The target is an SHSP domain-containing protein from a Gammaproteobacteria bacterium.

Target sequence: MVSACNVGNQHNEILSLLWQTWRYSKAFYLQSHLMKLRIRENTIRLRLKQNEVEKLASGQSIVERTRFPDSVLTYRLDVSADGQFSASFHDGNLTINLPESDITRWSQNDEVSIVAEQALGNSEVLSLLIEKDFKCLVPGHHRLNEDDADTYPHPDATTGHRC

Starting minibinder: SLEVFFIIQVFKRVLQMKGVELSPEVMRILRGLGRELNKVPGLDEKKLQKAADDYFDQLVKAAKKQGVKVTKKELQKILKAAIQFAKAN

Folding the sequences together gives this model.
């Protein structure tokens, strides 16, 4: 009778799953490449890598800090069920909120980006853009090359431009 | 937290092993579970099980819609195992 073998196999499978999942989670969670933030006038653009999108999809916030001699800038990306894609800034904290419906759809599809406009009053808007950070496939091909306009030539001509 | 992220990844993998697809509904439930588990300071199993209780009911129902039998007791055992593993590492 091999009843003990079956019990042993179930225990080994669970422990193996836990160990592999822990290694994956630790590598993904502690890999700190960092959402890319660009602010130009009334435009906030965020670019997220796969691990950051997965953190949001699992109910985690992304929180990053920049330390200055006198203070700390904290920027945070949260998901909420009843919120709008919006941003606020209070006491050194930049908080960007994504609606749960947007992250549910976006984490599982091919959509590159989510956009919104947040009214500021006086006919002004804050433009919000969040997008997936795709690897640049060829120099200048996959993206609008606005960043390449008026740029200096790359010191190593064989390395190409940042996308 | 790392521990809650790990717990959610465990549930994703366990559900997939049982034949449950990570549909938009299932992912929404798991995201809510992660949010509620993050509200619990530390890794107190009793508090984490209480926080997960309604979400386990939702996972059982969502799996049933897909024709997969998953029991609340199985989910509670998985959470316990994941908590104990996270405490040891």
């Amino acid at each position: 009778m091999v009843s003990a073998c079956n019990v042993g196999n179930q225990h080994n499978e669970i422990l193996s799953l836990l160990w592999q999942t822990w290694r994956y989670s630790k590598a993904f969670y502690l890999q700190s490449h960092l959402m890319k933030l660009r602010i130009r006038e009334n435009t906030i653009r965020l670019r997220l890598k796969q691990n950051e999108v997965e953190k949001l999809a699992s109910g985690q916030s992304i929180v990053e800090r920049t330390r200055f001699p006198d203070s700390v800038l904290t920027y945070r990306l949260d998901v909420s069920a009843d919120g709008q894609f919006s941003a606020s800034f209070h006491d050194g904290n930049l908080t960007i909120n994504l609606p749960e419906s947007d992250i549910t759809r976006w984490s599982q599809n091919d959509e590159v980006s989510i956009v919104a406009e947040q009214a500021l009053g006086n006919s002004e808007v804050l433009s919000l853009l969040i997008e997936k950070d795709f690897k640049c496939l060829v120099p200048g091909h996959h993206r609008l090359n606005e960043d390449d306009a008026d740029t200096y030539p790359h010191p190593d001509a064989t390395t190409g431009h940042r996308c | 937290s790392l521990e809650v992220f790990f717990i959610i990844q465990v549930f994703k993998r366990v559900l997939q092993m049982k034949g449950v697809e990570l549909s938009p509904e299932v992912m929404r439930i798991l995201r809510g579970l992660g949010r509620e588990l993050n509200k619990v300071p530390g890794l107190d199993e009793k508090k984490l099980q209480k926080a997960a209780d309604d979400y386990f009911d939702q996972l059982v129902k969502a799996a049933k819609k897909q024709g997969v039998k998953v029991t609340k007791k199985e989910l509670q055992k998985i959470l316990k195992a994941a908590i104990q593993f996270a405490k040891a590492n």

All structures and binding changes described here come from computer prediction, and none has been measured in the lab.

## Position 85, methionine

What does methionine in place of Phe85 do in the binder's fourth helix? It is expected to leave affinity about the same. Both side chains rest against the target's Leu18, Trp19 and Trp22, suggesting that a flexible nonpolar chain can stand in for the ring. The starting design remains the incumbent, the best so far.

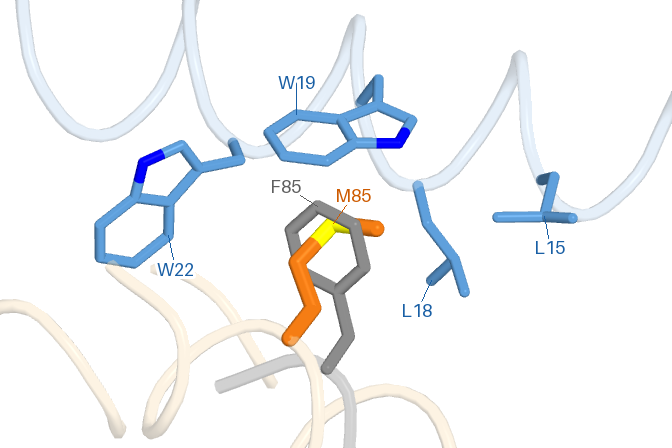
Methionine in place of Phe85 near target Leu18, Trp19 and Trp22, with the old side chain gray, the new one orange and target residues blue. Here and below, any dashes link polar atoms that lie close in one sampled model; only those that persist from model to model count as bonds in the text.

## Position 31, glutamine

How does glutamine in place of Arg31, in the second helix, fare? This edit is expected to enhance affinity, and the candidate becomes the incumbent. Arginine forms a salt bridge with target Glu100 and a hydrogen bond with Thr104. Glutamine instead hydrogen-bonds to the backbone of target Leu56 and lies against Ala57 and Gly59, so the shorter, neutral amide may fit this spot better. Binder Gln9 also gains a hydrogen bond to target Ser58, and binder Arg28 reaches Thr104.

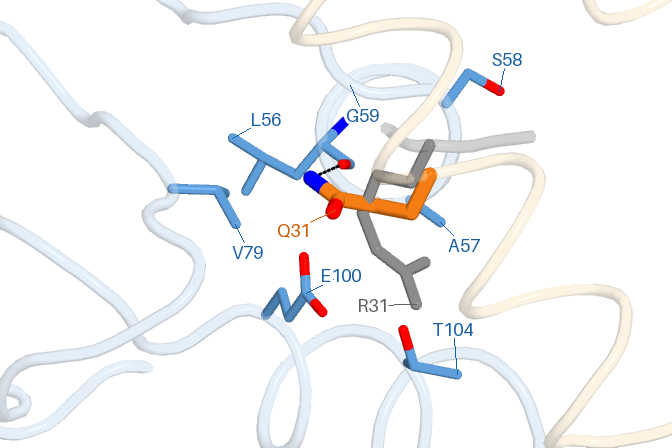
Glutamine in place of Arg31, with target Leu56, Ala57, Gly59, Glu100 and Thr104.

## Position 2, phenylalanine

What comes of phenylalanine in place of Leu2, in the first helix? Predicted affinity hardly moves, and leucine stays. The ring meets the same target residues, Trp22, Ser25, Lys26 and Tyr29, so its extra bulk finds no new partner.

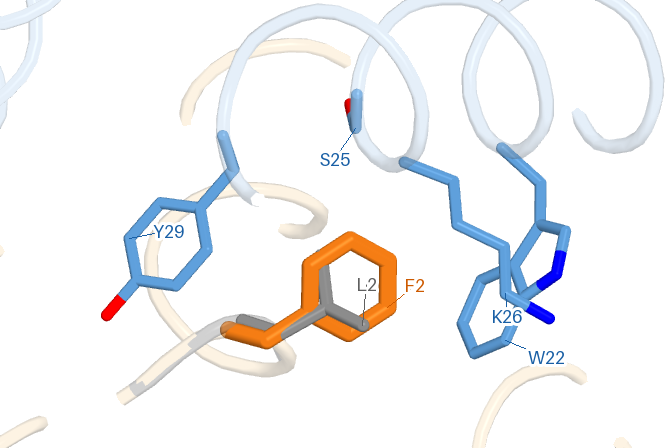
Phenylalanine in place of Leu2, with target Trp22, Ser25, Lys26 and Tyr29.

## Position 35, proline

What about proline in place of Arg35, in the second helix? It is expected to reduce affinity and is dropped. Arginine pairs with target Glu100 and touches Ser80 and Ala81, while proline holds no lasting contact and the binder shifts on the target. Both the lost charge and proline's tendency to disrupt helices could contribute.

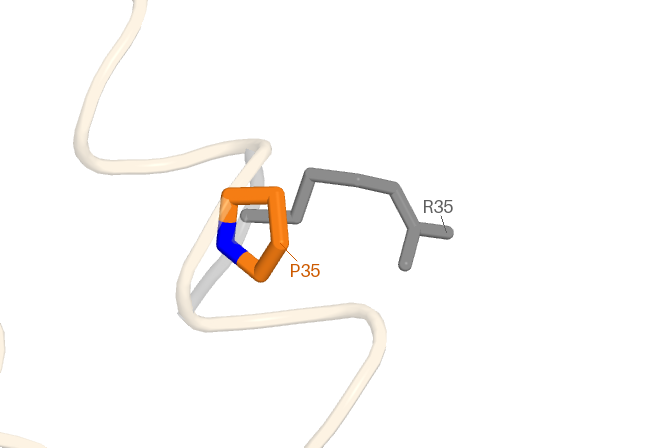
Proline in place of Arg35, with the old binder overlaid on the new pose.

## Position 5, tryptophan

How does the first helix take tryptophan in place of Phe5? The edit is expected to reduce affinity sharply, so phenylalanine stays. Tryptophan keeps the old target neighbors, including Phe28, Tyr29 and Lys55, and adds Glu54. However, binder Gln9 loses its hydrogen bond to target Ser58, and binder Lys12 its salt bridge to Glu54. The larger ring may disturb the surrounding fit, despite new contacts at binder Gln31.

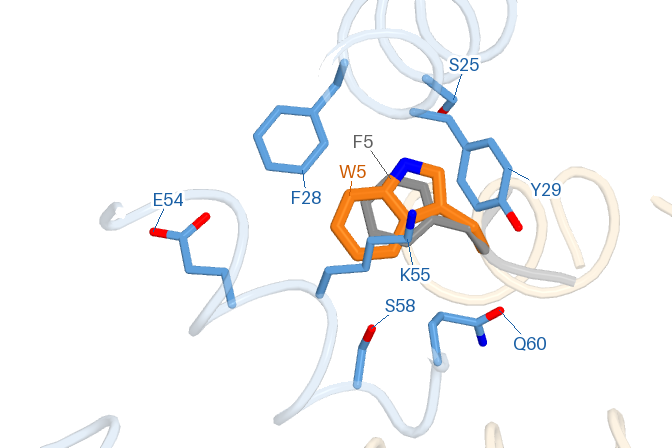
Tryptophan in place of Phe5, with target Phe28, Tyr29, Glu54, Lys55 and Ser58.

## Position 85, tryptophan

What happens with tryptophan in place of the binder's Phe85? Affinity is expected to hold steady, and the incumbent stands. The bigger ring still lies against target Leu18, Trp19 and Trp22, a patch that seems to accept added size without rewarding it.

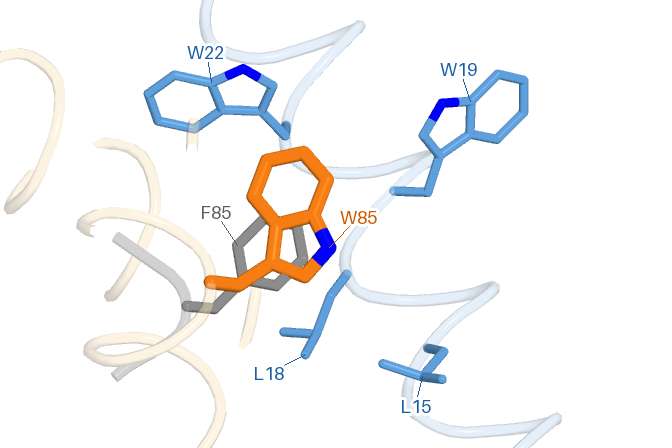
Tryptophan in place of Phe85, with target Leu18, Trp19 and Trp22.

## Position 78, glutamate

What does glutamate in place of Ile78 do in the fourth helix? This candidate is expected to enhance affinity and takes over as the incumbent. Isoleucine has no consistent partner on the target, and glutamate only grazes target Ile14, so the contacts do not explain the gain.

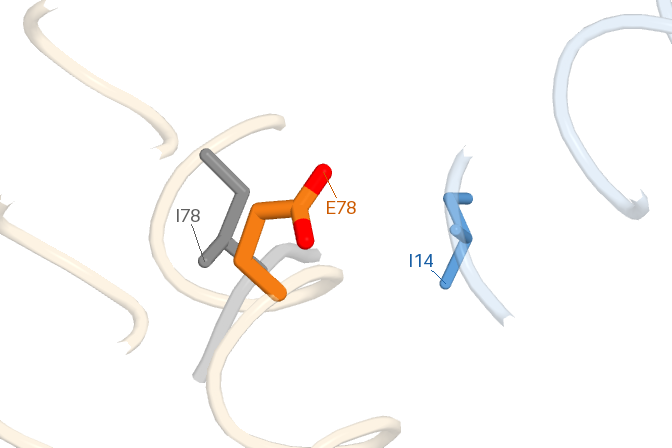
Glutamate in place of Ile78, with target Ile14.

## Position 6, glutamate

And glutamate in place of Phe6, in the first helix? It is expected to reduce affinity greatly and is discarded. Phenylalanine nestles among target Leu18, Thr21, Trp22 and Ser25, whereas with glutamate the binder cannot be placed reliably. A charge is probably a poor substitute for a ring on this largely nonpolar surface.

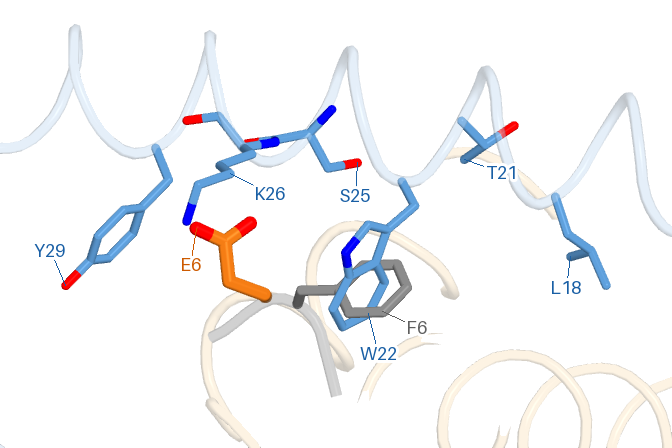
Glutamate in place of Phe6, with target Leu18, Thr21, Trp22 and Ser25.

## Position 34, arginine

How does a candidate with arginine in place of Gly34, in the second helix, compare? Predicted affinity falls steeply, and glycine is retained. Glycine sits just within reach of target Ser58 and Gly59. Arginine finds no stable partner, the binder moves, and its Phe5 parts from target Glu54 and Ser58. There may be too little room for a long side chain.

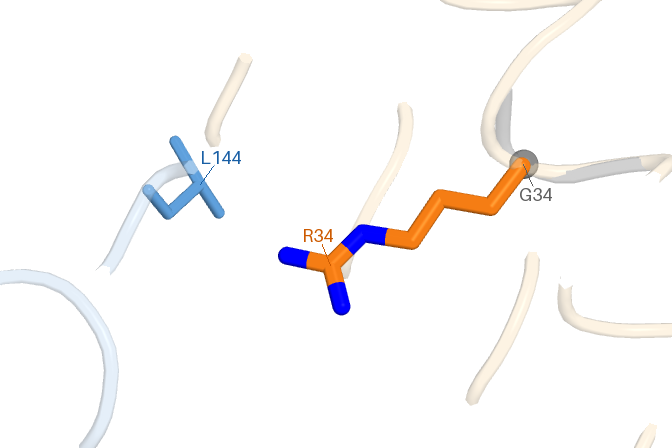
Arginine in place of Gly34, with target Leu144 and the old binder overlaid on the new pose.

## Position 54, lysine

What follows from lysine in place of the binder's Asp54, in the third helix? No real change in affinity is expected, so the edit is set aside. Neither residue engages the target, which may be why reversing the charge matters so little.

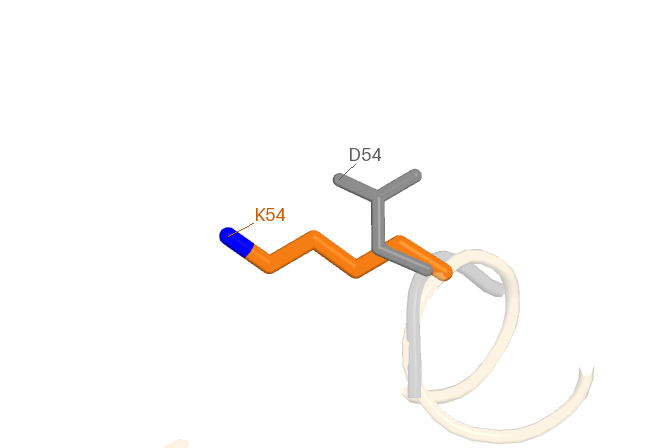
Lysine in place of Asp54 on the binder.

## Position 80, arginine

How does arginine in place of Lys80, in the fourth helix, fare? The candidate is expected to bind about as well as the incumbent, which stays. Both positive side chains lack a regular target partner, and a contact gained between binder Phe5 and target Gln60 brings no evident benefit.

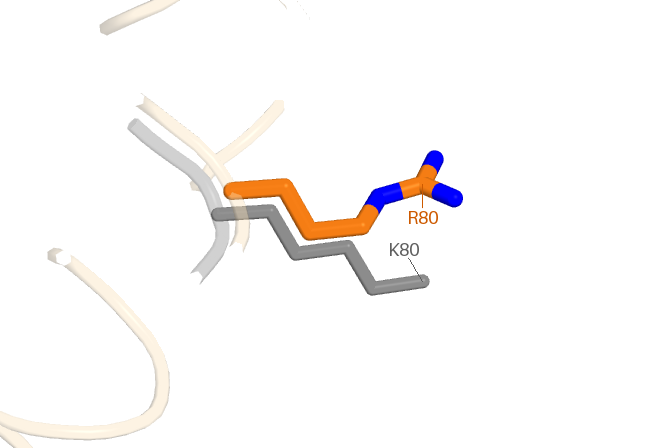
Arginine in place of Lys80 on the binder.

## Position 4, serine

What about serine in place of Val4, in the first helix? It is expected to enhance affinity and is carried into a new incumbent. Valine merely brushes target Gln60, while serine hydrogen-bonds to it, plausibly because a small hydroxyl suits that amide. Binder Phe5 also gains contact with Gln60, although binder Asn38 gives up its hydrogen bonds to Gln60 and the backbone of target Gly59.

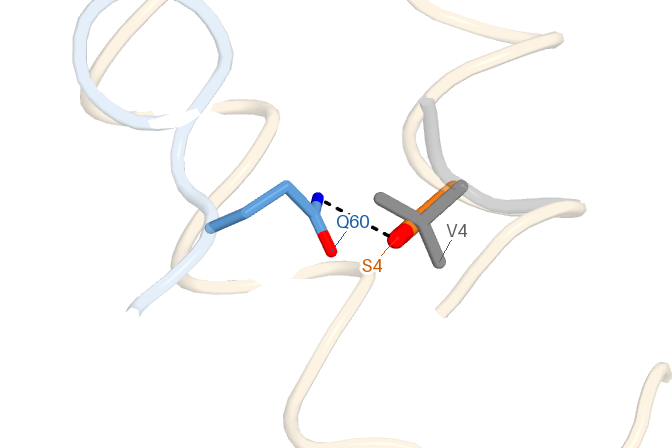
Serine in place of Val4, with target Gln60.

## Position 28, lysine

What is the effect of lysine in place of Arg28, in the second helix? The edit is expected to reduce affinity substantially, and arginine stays. Arginine leans on target Thr104, whereas lysine lies against Glu100. Binder Gln31 also meets Glu100 but leaves target Val79 and Thr104, and binder Arg35 leaves target Ser80. Since the charge is unchanged, arginine's reach or flat tip may be what supports this arrangement.

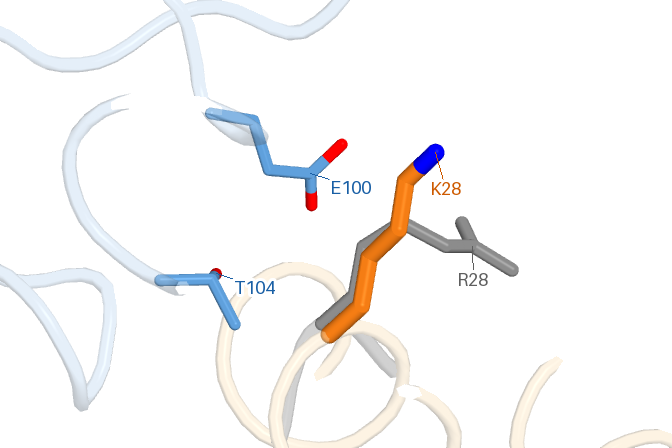
Lysine in place of Arg28, with target Glu100 and Thr104.

## Position 81, leucine

What comes of leucine in place of the binder's Ala81, in the fourth helix? Expected affinity is much the same, and the incumbent is kept. Alanine skims target Leu18, and leucine skims both Ile14 and Leu18, apparently too lightly to matter.

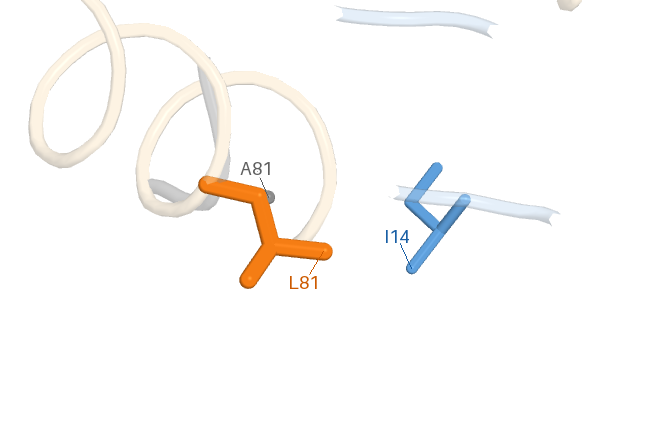
Leucine in place of Ala81, with target Ile14.

## Position 49, methionine

How does the third helix take methionine in place of Gln49? It is expected to leave affinity essentially unchanged and is not adopted. Neither side chain settles against the target, so the added nonpolar surface presumably goes unused.

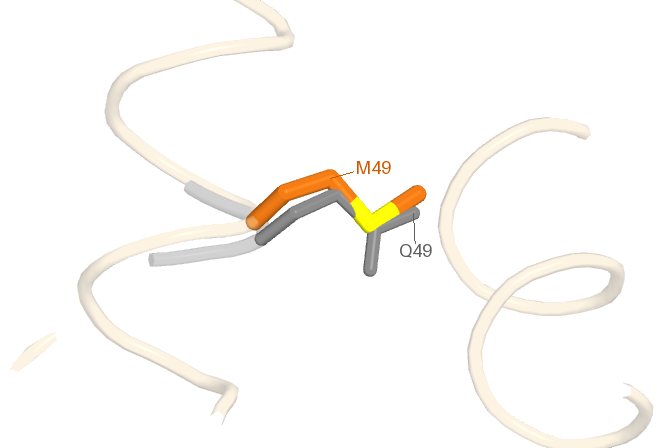
Methionine in place of Gln49 on the binder.

## Position 8, phenylalanine

What happens with phenylalanine in place of Ile8, in the first helix? This is expected to reduce affinity by a wide margin, so isoleucine remains. Isoleucine sits against target Ser58, while the candidate has no dependable modelled position on the target. The rigid ring may be too bulky for this spot.

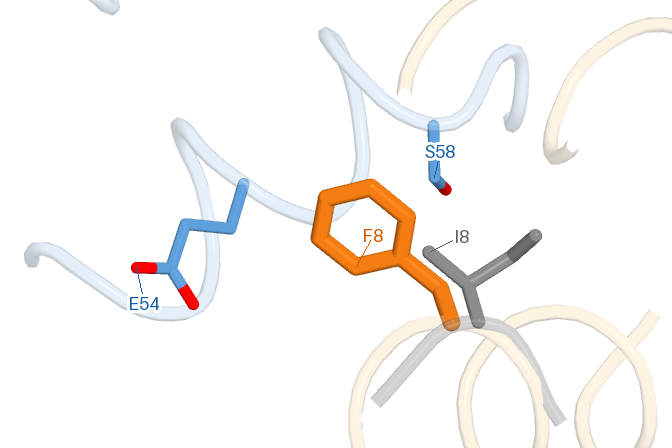
Phenylalanine in place of Ile8, with target Glu54 and Ser58.

## Position 2, arginine

What does arginine in place of the binder's Leu2 do? A large reduction in affinity is expected, and the edit is dropped. Arginine still touches target Trp22, Lys26 and Tyr29, but it loses Ser25 and brings its positive charge close to Lys26. The backbone hydrogen bond between binder Ser1 and target Tyr29 also goes. Because phenylalanine is tolerated here, repulsion seems a likelier cause than size.

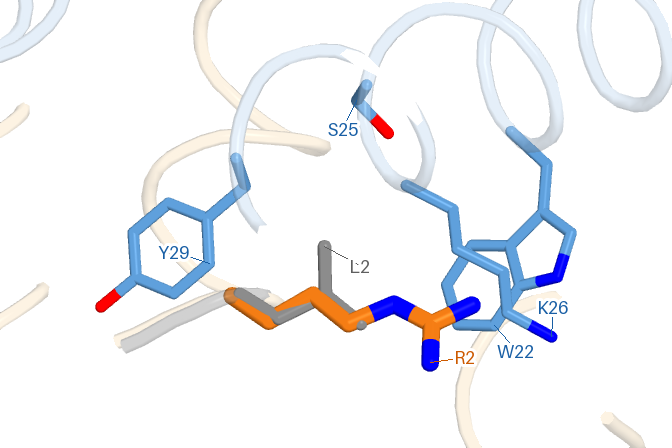
Arginine in place of Leu2, with target Trp22, Ser25, Lys26 and Tyr29.

## Position 85, tyrosine

How does tyrosine in place of the binder's Phe85 compare? It is expected to reduce affinity severely, leaving the incumbent as it is. Phenylalanine covers target Leu18, Trp19 and Trp22, but the candidate's placement is too uncertain to assign contacts. Methionine and the larger tryptophan are both tolerated, which points to tyrosine's polar hydroxyl as the possible problem.

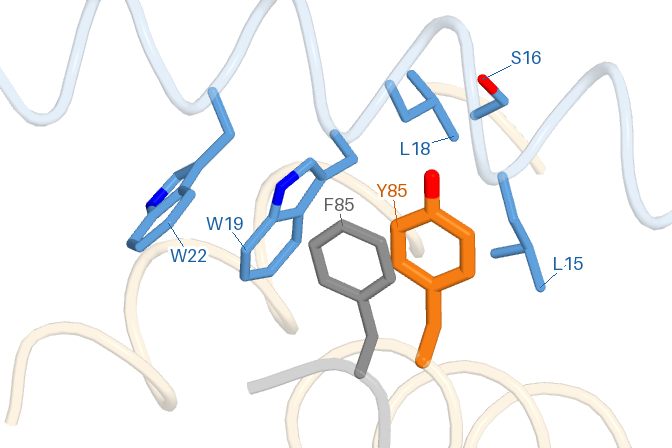
Tyrosine in place of Phe85, with target Leu15, Ser16, Leu18, Trp19 and Trp22.

## What the target favors

Which design comes out best overall? It carries serine in place of Val4, glutamine in place of Arg31 and glutamate in place of Ile78. Together these edits are expected to enhance affinity greatly over the start, and the interface is modelled with confidence.

Final sequence: SLESFFIIQVFKRVLQMKGVELSPEVMRILQGLGRELNKVPGLDEKKLQKAADDYFDQLVKAAKKQGVKVTKKELQKELKAAIQFAKAN

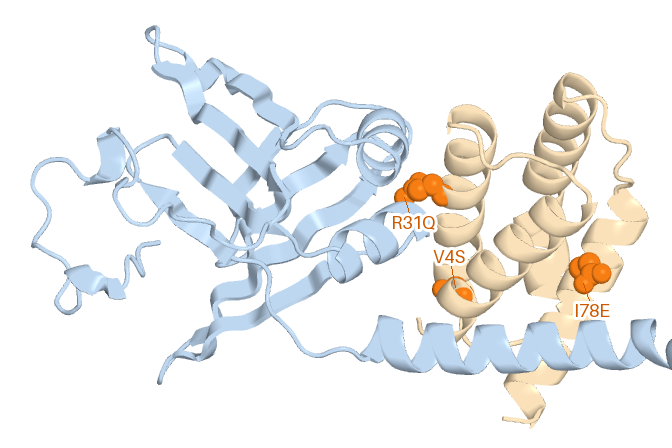
The final complex, with the target pale blue, the binder pale orange and the side chains that differ from the start as orange spheres.

What does this target want from a binder? The predictions favor nonpolar side chains at binder positions 2, 5, 6 and 85, along the target's helical surface from Leu18 to Tyr29. Leucine or phenylalanine serves at 2, and phenylalanine, methionine or tryptophan at 85. Phe5, Phe6, Ile8 and Gly34 are each strongly preferred to the one alternative tried.

Around that core, they favor particular polar partners: binder Ser4 for target Gln60, Gln31 for the backbone of target Leu56, Arg28 for target Thr104 and Arg35 for target Glu100. Glutamate at binder position 78 is also favored, for unclear reasons.

The predictions argue against arginine at binder position 2, glutamate at 6, added bulk at 5, 8 or 34, and proline at 35. Even close chemical relatives, such as lysine at 28 and tyrosine at 85, are expected to cost a great deal of affinity.